The target is a bacterial transcriptional repressor.

Target sequence: MERSTRQRRAIREAFLEADRPLSPQEVLELAKKRVPSLGLATVYRTLKGLVEEGFLTPVALPGEPPRYERAGRGHHHHFLCRHCGRVYELFGCDLLESALPPGFQAEGHEVTVYGRCPECYSQAG

Starting binder sequence: QPVLFRINVFNLRSADGERYFDELTIRFESEDGLLTDEVIKEVTAKLKKELDEVVAEEKAARAAAQ

Predicted complex (target, then binder):
């Protein structure tokens, strides 16, 4: 019980600190700073539980490993850095509402942008 | 290195509730290597054109089927 609570807290804090979608491997790397014995199997189980309780929402990008982000962050899209593989949340980019024909509605939409993130861009020659 | 947009639109419906398509996936590339407000405006205009064309084609198909 206490060991599971420490592991769960470390994983939750990884999401609060990173402030972006994380893969299970990225979660492991970040959370091991607090719980060095943390294993990937525990990360998967904890992520499932955090999704079920509503702390996280899964992020599915075509052809990409699954990622997770904090729930309740409002409408946003995703940016994938082609160089480092990190995913970021894009807020305030409302493509679809401006593009819909008058009177039409979409039940949903997803926008994924692929490019080079600021960190990788500043290192580009 | 262009910025690539992959846009999925689900269950587009008309004002009267008729569903026009279940899923549409559209891809756009910007010649600019940076994600900027100008790139977003360009992609939005292209998306609008694409959606208008899809809707027009479906309306024509429905009219022909009557």
């Amino acid at each position: 019980m206490e060991r599971s609570t420490r592991q769960r807290r470390a994983i939750r804090e990884a999401f609060l600190e990173a402030d972006r979608p994380l893969s299970p491997q990225e979660v492991l790397e970040l959370a091991k700073k607090r719980v060095p014995s943390l294993g990937l199997a525990t990360v998967y189980r904890t992520l499932k539980g955090l999704v079920e309780e509503g702390f996280l929402t899964p992020v599915a990008l075509p052809g990409e490993p699954p990622r997770y982000e904090r729930a309740g962050r409002g409408h946003h899209h995703h940016f994938l850095c082609r160089h480092c593989g990190r995913v970021y949340e894009l807020f305030g980019c409302d493509l679809l509402e401006s593009a819909l024909p008058p009177g039409f509605q979409a039940e949903g939409h997803e926008v994924t942008v692929y490019g080079r993130c600021p960190e990788c861009y500043s290192q580009a020659g | 290195q262009p910025v690539l947009f992959r846009i999925n639109v689900f269950n587009l419906r008309s004002a009267d509730g008729e569903r026009y398509f279940d899923e549409l996936t559209i891809r756009f590339e910007s010649e600019d290597g940076l994600l900027t407000d100008e790139v977003i405006k360009e992609v939005t205009a292209k998306l609008k054109k694409e959606l208008d064309e899809v809707v027009a084609e479906e309306k024509a198909a429905r009219a022909a089927a009557q």

Nothing here is measured in the lab: all structures and effects on binding are computed predictions.

## Round 1: L12F

Problem: The starting design is our reference. What happens if L12F places an aromatic ring in a binder loop?

Solution: Predicted affinity stays about the same. Leucine touches the target's F104 and A106, whereas phenylalanine keeps F104 and trades A106 for L100 and P101. Binder R13 also gains a salt bridge to target E107. These changes bring no net benefit, so the reference stands.

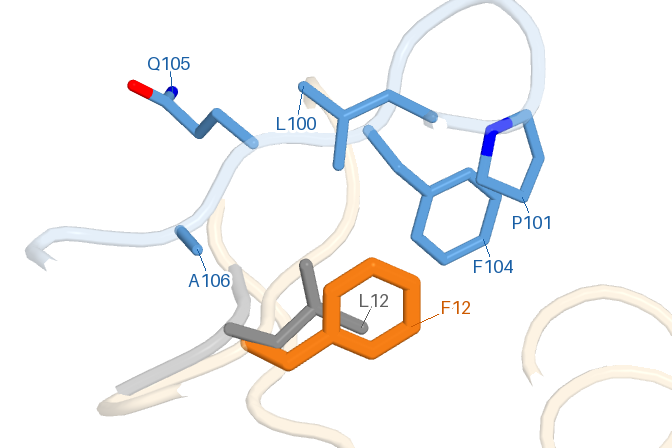
L12F is shown near target L100, P101, F104 and A106, with the old side chain gray, the new one orange and target residues blue. Only one of the repeated predictions is pictured each time, with dashes for its possible hydrogen bonds; the text follows the consensus of the predictions, so the two can differ.

## Round 2: L35M

Problem: How does the design respond when L35M replaces a branched loop side chain with a flexible one?

Solution: There is little change in predicted affinity. Leucine rests against target F79, L90 and V113, and methionine keeps only L90 and V113. Elsewhere, binder V55 reaches target P101 and binder K59 meets target F104, possibly offsetting the loss.

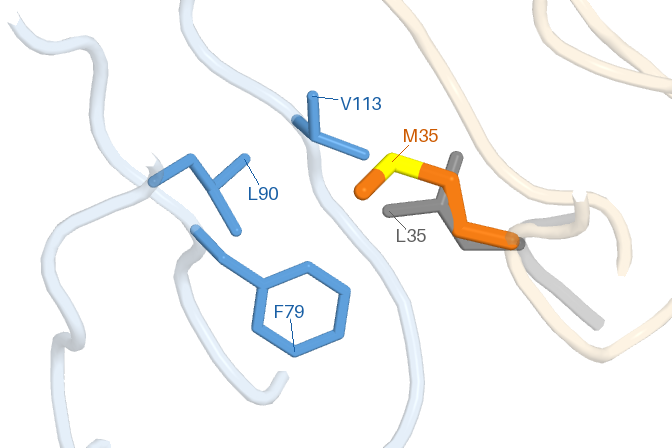
L35M is shown with target F79, L90 and V113.

## Round 3: A15Q

Problem: What does a longer, polar loop side chain do in A15Q?

Solution: Predicted affinity holds steady. Both residues touch target G103 and share a backbone hydrogen bond with it. That bond uses main-chain atoms, and glutamine's added length finds no new partner.

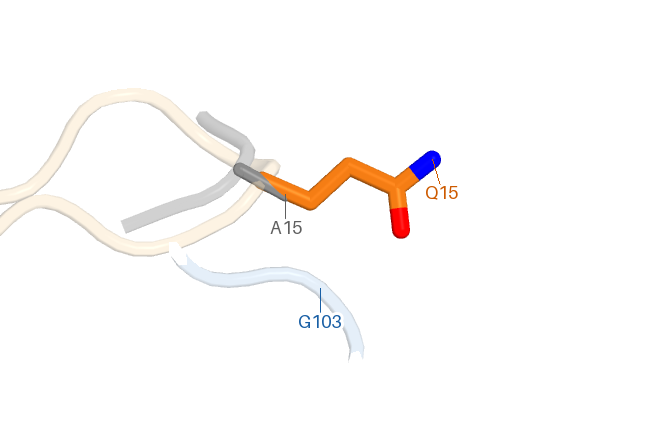
A15Q is shown beside target G103.

## Round 4: A15L

Problem: And if the same position takes a larger hydrophobic residue, through A15L?

Solution: Again predicted affinity is essentially unchanged. Leucine preserves the interactions with target G103 and also reaches Q105, while binder Q1 loses its hydrogen bond to target R116. The backbone seems to matter more here than the side chain.

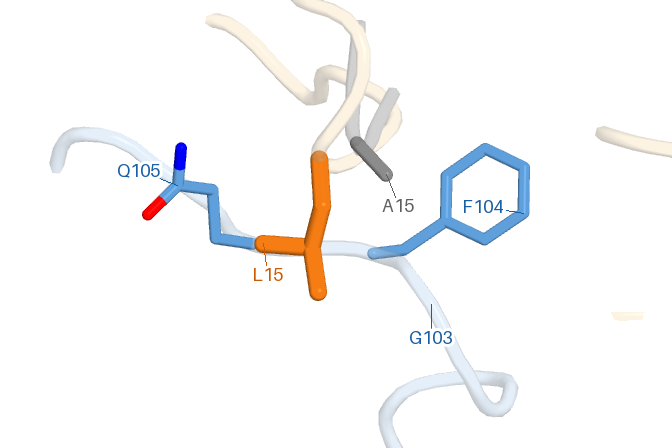
A15L is shown with target G103, F104 and Q105.

## Round 5: D52L

Problem: D52L exchanges a negative charge on the binder's helix for a hydrocarbon. What follows?

Solution: The mutation leaves predicted affinity about level. Aspartate only grazes target P101, and leucine settles against it, as suits proline's nonpolar ring. The hydrogen bond from binder Q1 to target R116 disappears, and the closer fit yields no overall gain.

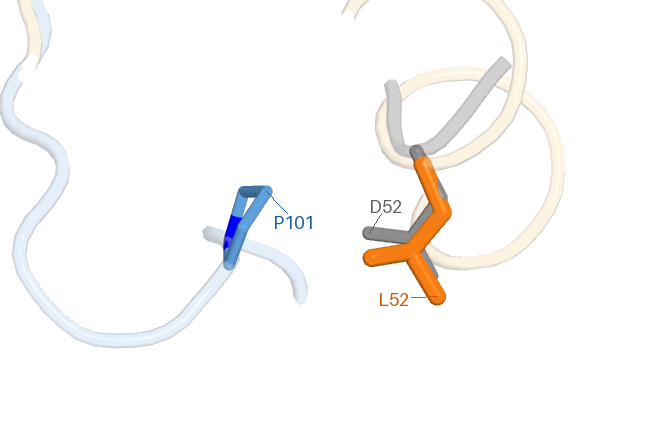
D52L is shown next to target P101.

## Round 6: L12T+A15H+I40L

Problem: What should we expect from L12T+A15H+I40L, which alters two loop positions and one in the helix?

Solution: Predicted affinity decreases sharply. Threonine 12 keeps target F104 but loses A106, while histidine 15 retains alanine's interactions with target G103. Isoleucine 40 sits against target C93, but leucine only brushes C93 and L95. Binder L35 also loses target F79 and V113, although binder R13 gains a salt bridge to target E107. Looser hydrophobic packing is a plausible cause, but no single mutation can be blamed.

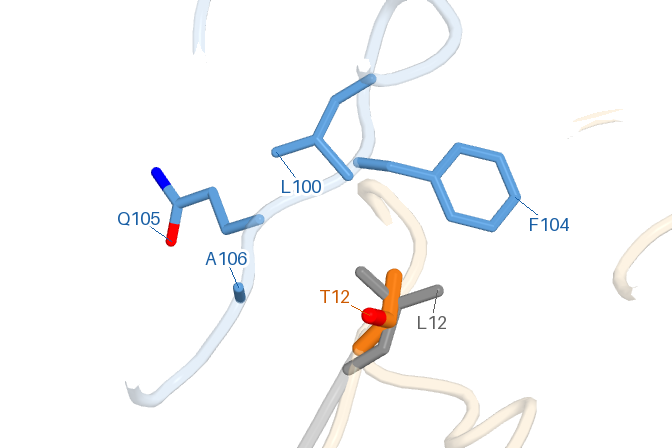
L12T is shown with target L100, F104, Q105 and A106.

## Round 7: N11M

Problem: Does it matter if N11M removes an amide from the loop after the binder's first strand?

Solution: Predicted affinity hardly moves. Methionine gives up asparagine's side-chain hydrogen bond to target E107 but keeps the backbone bond and the close contact. Binder R13 gains a salt bridge to that glutamate, and binder Q1 loses its bond to target R116. The amide appears dispensable.

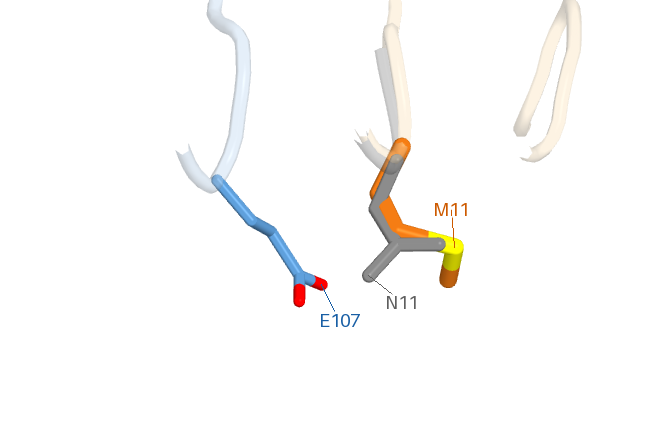
N11M is shown beside target E107.

## Round 8: F5V+F10K+L51Q

Problem: F5V+F10K+L51Q replaces two rings on the first strand and a leucine on the helix. How does it fare?

Solution: A large decrease in predicted affinity follows, and the binder can no longer be placed reliably. In the reference, F5 lies against target L95 and V113, F10 against target G108, H109 and E110, and L51 against target A99 and L100. Smaller or more polar side chains probably cover these surfaces poorly, though their separate effects are unknown.

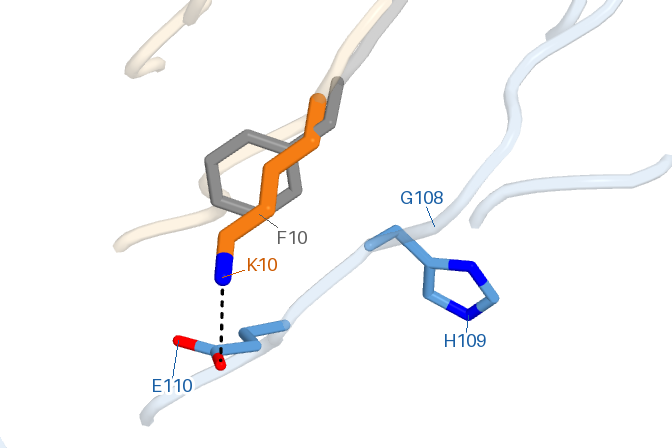
F10K is shown with target G108, H109 and E110.

## Round 9: L12V+I40T+L47S

Problem: What comes of shortening side chains in the loop and helix with L12V+I40T+L47S?

Solution: Predicted affinity decreases greatly, leaving no trustworthy bound arrangement. The reference has L12 on target F104 and A106, I40 on target C93, and L47 on target L95, L96 and A99. These partners are largely nonpolar, so removing carbon and adding hydroxyl groups may together spoil the fit.

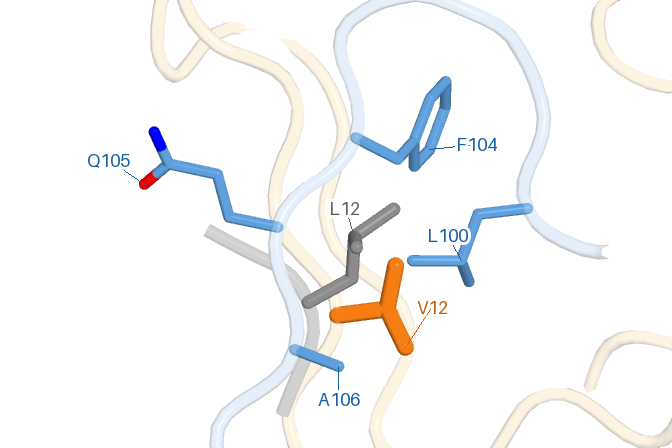
L12V is shown near target L100, F104 and A106.

## Round 10: T44P

Problem: What happens when T44P puts proline in the binder's helix?

Solution: Predicted affinity is about the same. Threonine contacts target S98, while proline contacts target L95 instead. Binder F5 loses that same leucine, and binder Q1 loses its bond to target R116. Proline often disrupts helices, and the contacts do not explain its tolerance here.

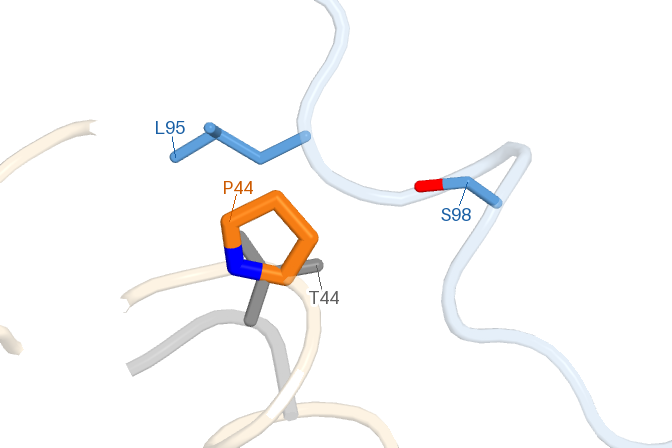
T44P is shown with target L95 and S98.

## Round 11: L12Y+L35V+K48V

Problem: L12Y+L35V+K48V enlarges one loop residue, shrinks another and removes a charge from the helix. Where does that lead?

Solution: The result is a steep decrease in predicted affinity, with the binder's position too uncertain to read new contacts. In the reference, L12 meets target F104 and A106, L35 meets target F79, L90 and V113, and K48 meets target A99. The valines may fall short of their partners, or tyrosine's hydroxyl may fit poorly where phenylalanine is tolerated. This round cannot separate those possibilities.

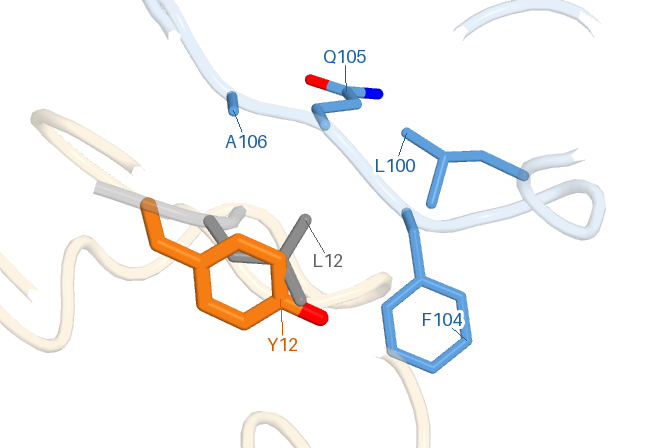
L12Y is shown near target L100, F104 and A106.

## Round 12: Q1E+L4A+F5V

Problem: How about Q1E+L4A+F5V, with an acidic first residue and smaller side chains on the first strand?

Solution: Predicted affinity decreases. Glutamate 1 trades a hydrogen bond to target R116 for a salt bridge with target R82 and a hydrogen bond to target H83. Alanine 4 keeps the backbone bond and contact with target Y114. Valine 5 holds target V113 but loses L95. Reduced hydrophobic coverage may outweigh the new polar interactions, though no mutation is isolated.

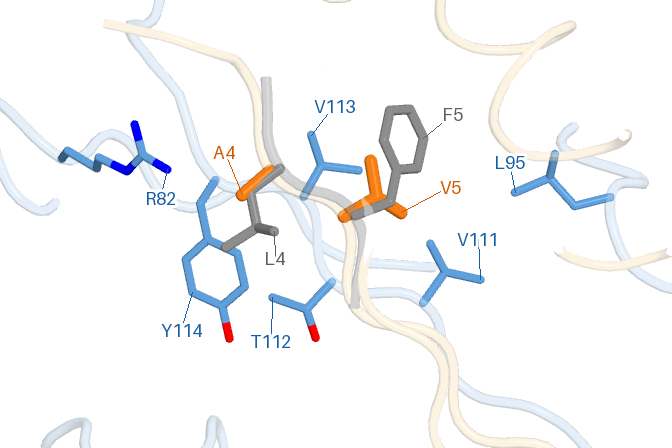
L4A+F5V is shown with target R82, L95, V113 and Y114.

## Round 13: K48H

Problem: What does a histidine on the helix do in K48H?

Solution: No appreciable change in predicted affinity results. Histidine touches target A99, as lysine does, and adds a hydrogen bond to its backbone. Binder R13 gains a salt bridge to target E107, while binder Q1 loses its bond to target R116. New polar bonds may do little more than replace bonds to water.

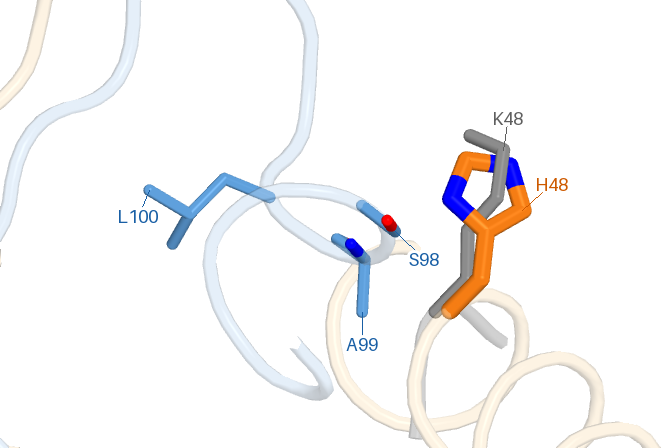
K48H is shown with target S98, A99 and L100.

## Round 14: L4Y

Problem: L4Y adds an aromatic ring to the first strand. Does that make a difference?

Solution: Predicted affinity remains much as it was. Tyrosine, like leucine, lies against target Y114 and pairs with its backbone. The ring finds no additional partner.

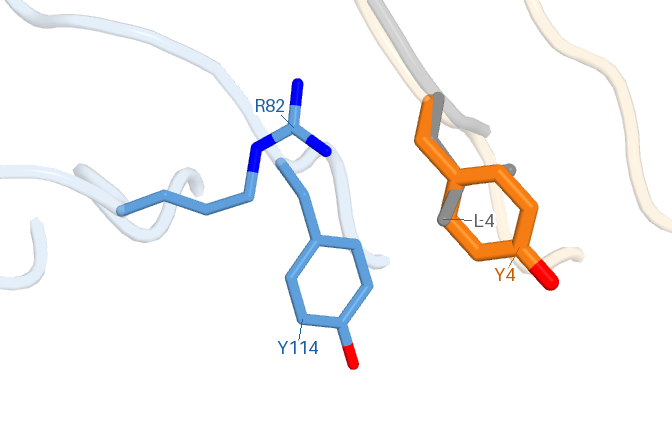
L4Y is shown with target R82 and Y114.

## Round 15: F10K+N11D+L12K

Problem: What if F10K+N11D+L12K places charges where the first strand runs into the loop?

Solution: Predicted affinity decreases markedly, and no dependable complex emerges. In the reference, F10 covers target G108 through E110, N11 bonds to target E107, and L12 touches target F104 and A106. Lysine may be a poor substitute for nonpolar packing, and aspartate may repel the target's E107, but their shares cannot be assigned.

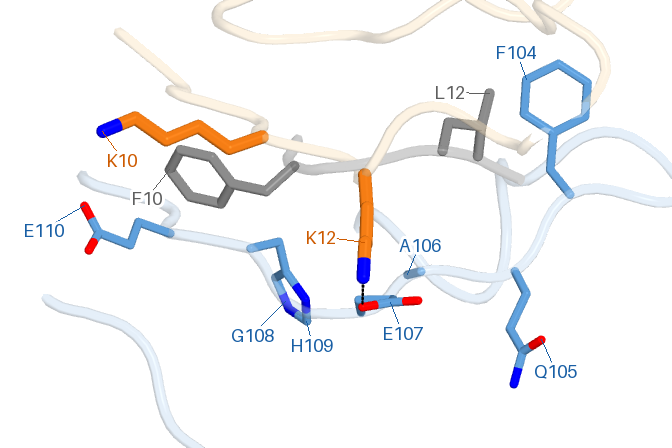
F10K+L12K is shown along target residues F104 through E110.

## Round 16: N8T

Problem: The reference is still the starting design. How does N8T, within the first strand, compare?

Solution: Predicted affinity increases, and this design becomes the reference. Threonine keeps asparagine's backbone hydrogen bond with target E110, while binder T44 gains contact with target L95. Threonine's branched side chain favors a strand conformation, so it may steady the pairing. The unchanged local contacts offer no explanation of their own.

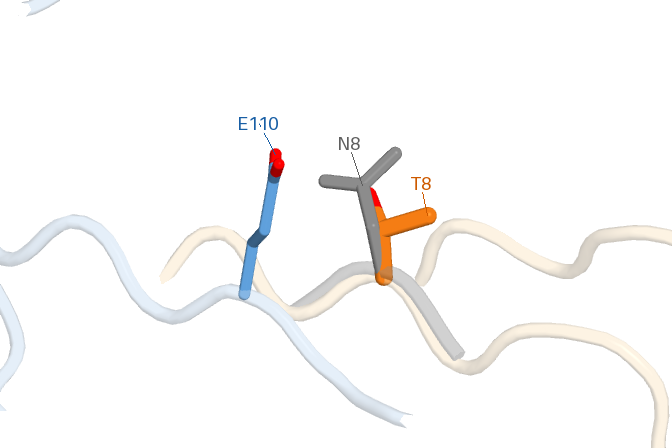
N8T is shown beside target E110.

## Round 17: P2G+N11G+V43A

Problem: With N8T in place, what follows from P2G+N11G+V43A, which puts glycines in loops and alanine in the helix?

Solution: An increase in predicted affinity makes this the new reference. Glycine 2 keeps the backbone hydrogen bond to target R82. Glycine 11 bonds to target E107 through the backbone, without asparagine's side-chain contacts. Position 43 only skims target L95, before and after. Salt bridges appear between binder R19 and target E107, and between binder E29 and target R82. More flexible loops might let these charges meet, but the gain belongs to the combination.

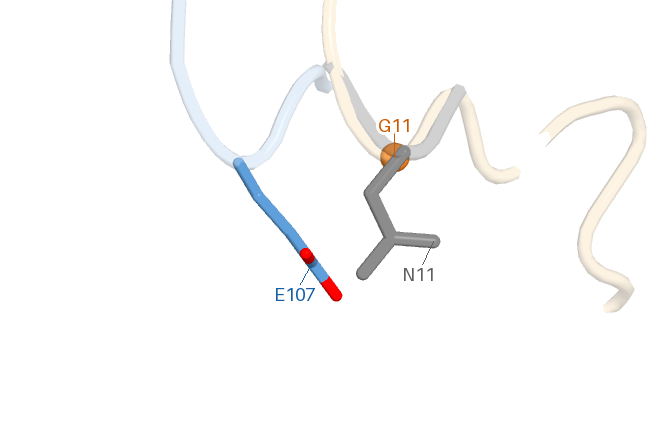
N11G is shown beside target E107.

## Round 18: F21L

Problem: What happens when F21L removes a ring from a loop of this reference?

Solution: Predicted affinity is effectively unchanged, so the mutation is not kept. Neither residue makes lasting contact with the target, although binder A15 loses its packing against target G103.

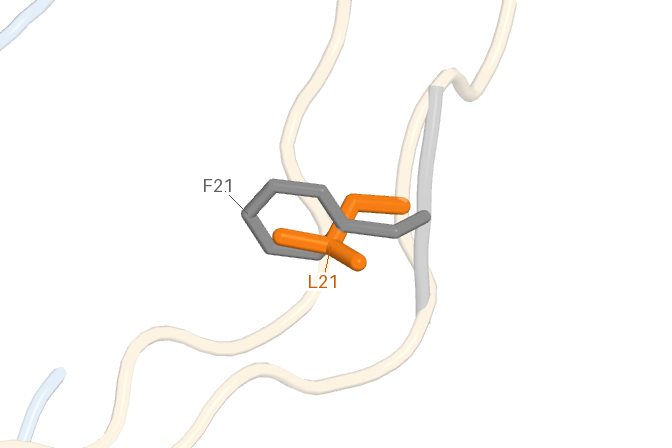
F21L is shown with no target residue close enough to be drawn.

## What the predictions favor

The best design is that of round 17, carrying P2G+N8T+N11G+V43A. Its predicted affinity increases greatly over the start, and its interface is modelled with confidence.

Final binder sequence: QGVLFRITVFGLRSADGERYFDELTIRFESEDGLLTDEVIKEATAKLKKELDEVVAEEKAARAAAQ

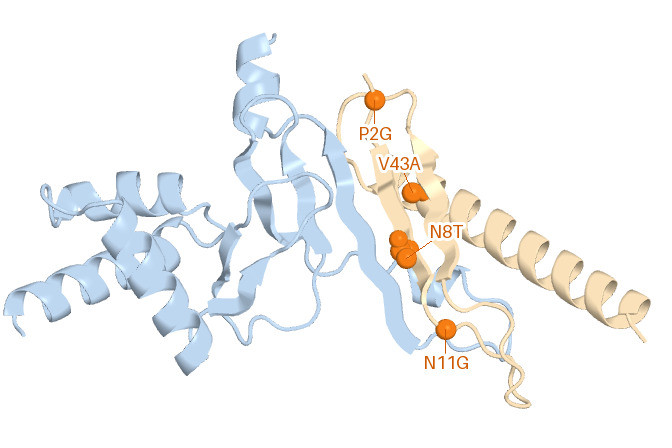
The final complex is shown with the target pale blue, the binder pale orange and the side chains that differ from the start as orange spheres.

The predictions favor a binder strand whose backbone, at positions 4, 6, 8 and 10, pairs with the target strand from Y114 back to E107. Binder loop positions 11, 13 and 15 extend the pairing to target G103. Threonine is preferred to asparagine at binder position 8, while positions 4, 11 and 15 accept varied side chains.

Around this pairing, the favored side chains are hydrophobic. Binder F5 covers target L95 and V113, binder F10 lies along target G108 through E110, and leucine or phenylalanine at binder position 12 meets target F104. Leucine or methionine at binder position 35 reaches target L90 and V113. The binder's helix lays I40, L47 and L51 along the target stretch from C93 to P101. Binder R19 and E29 supply opposite charges for target E107 and R82, though an added salt bridge does not always increase predicted affinity.

The predictions argue against making several of these hydrophobic residues smaller, polar or charged at once. Every decrease comes from combined mutations, so the need for any one of them remains an inference.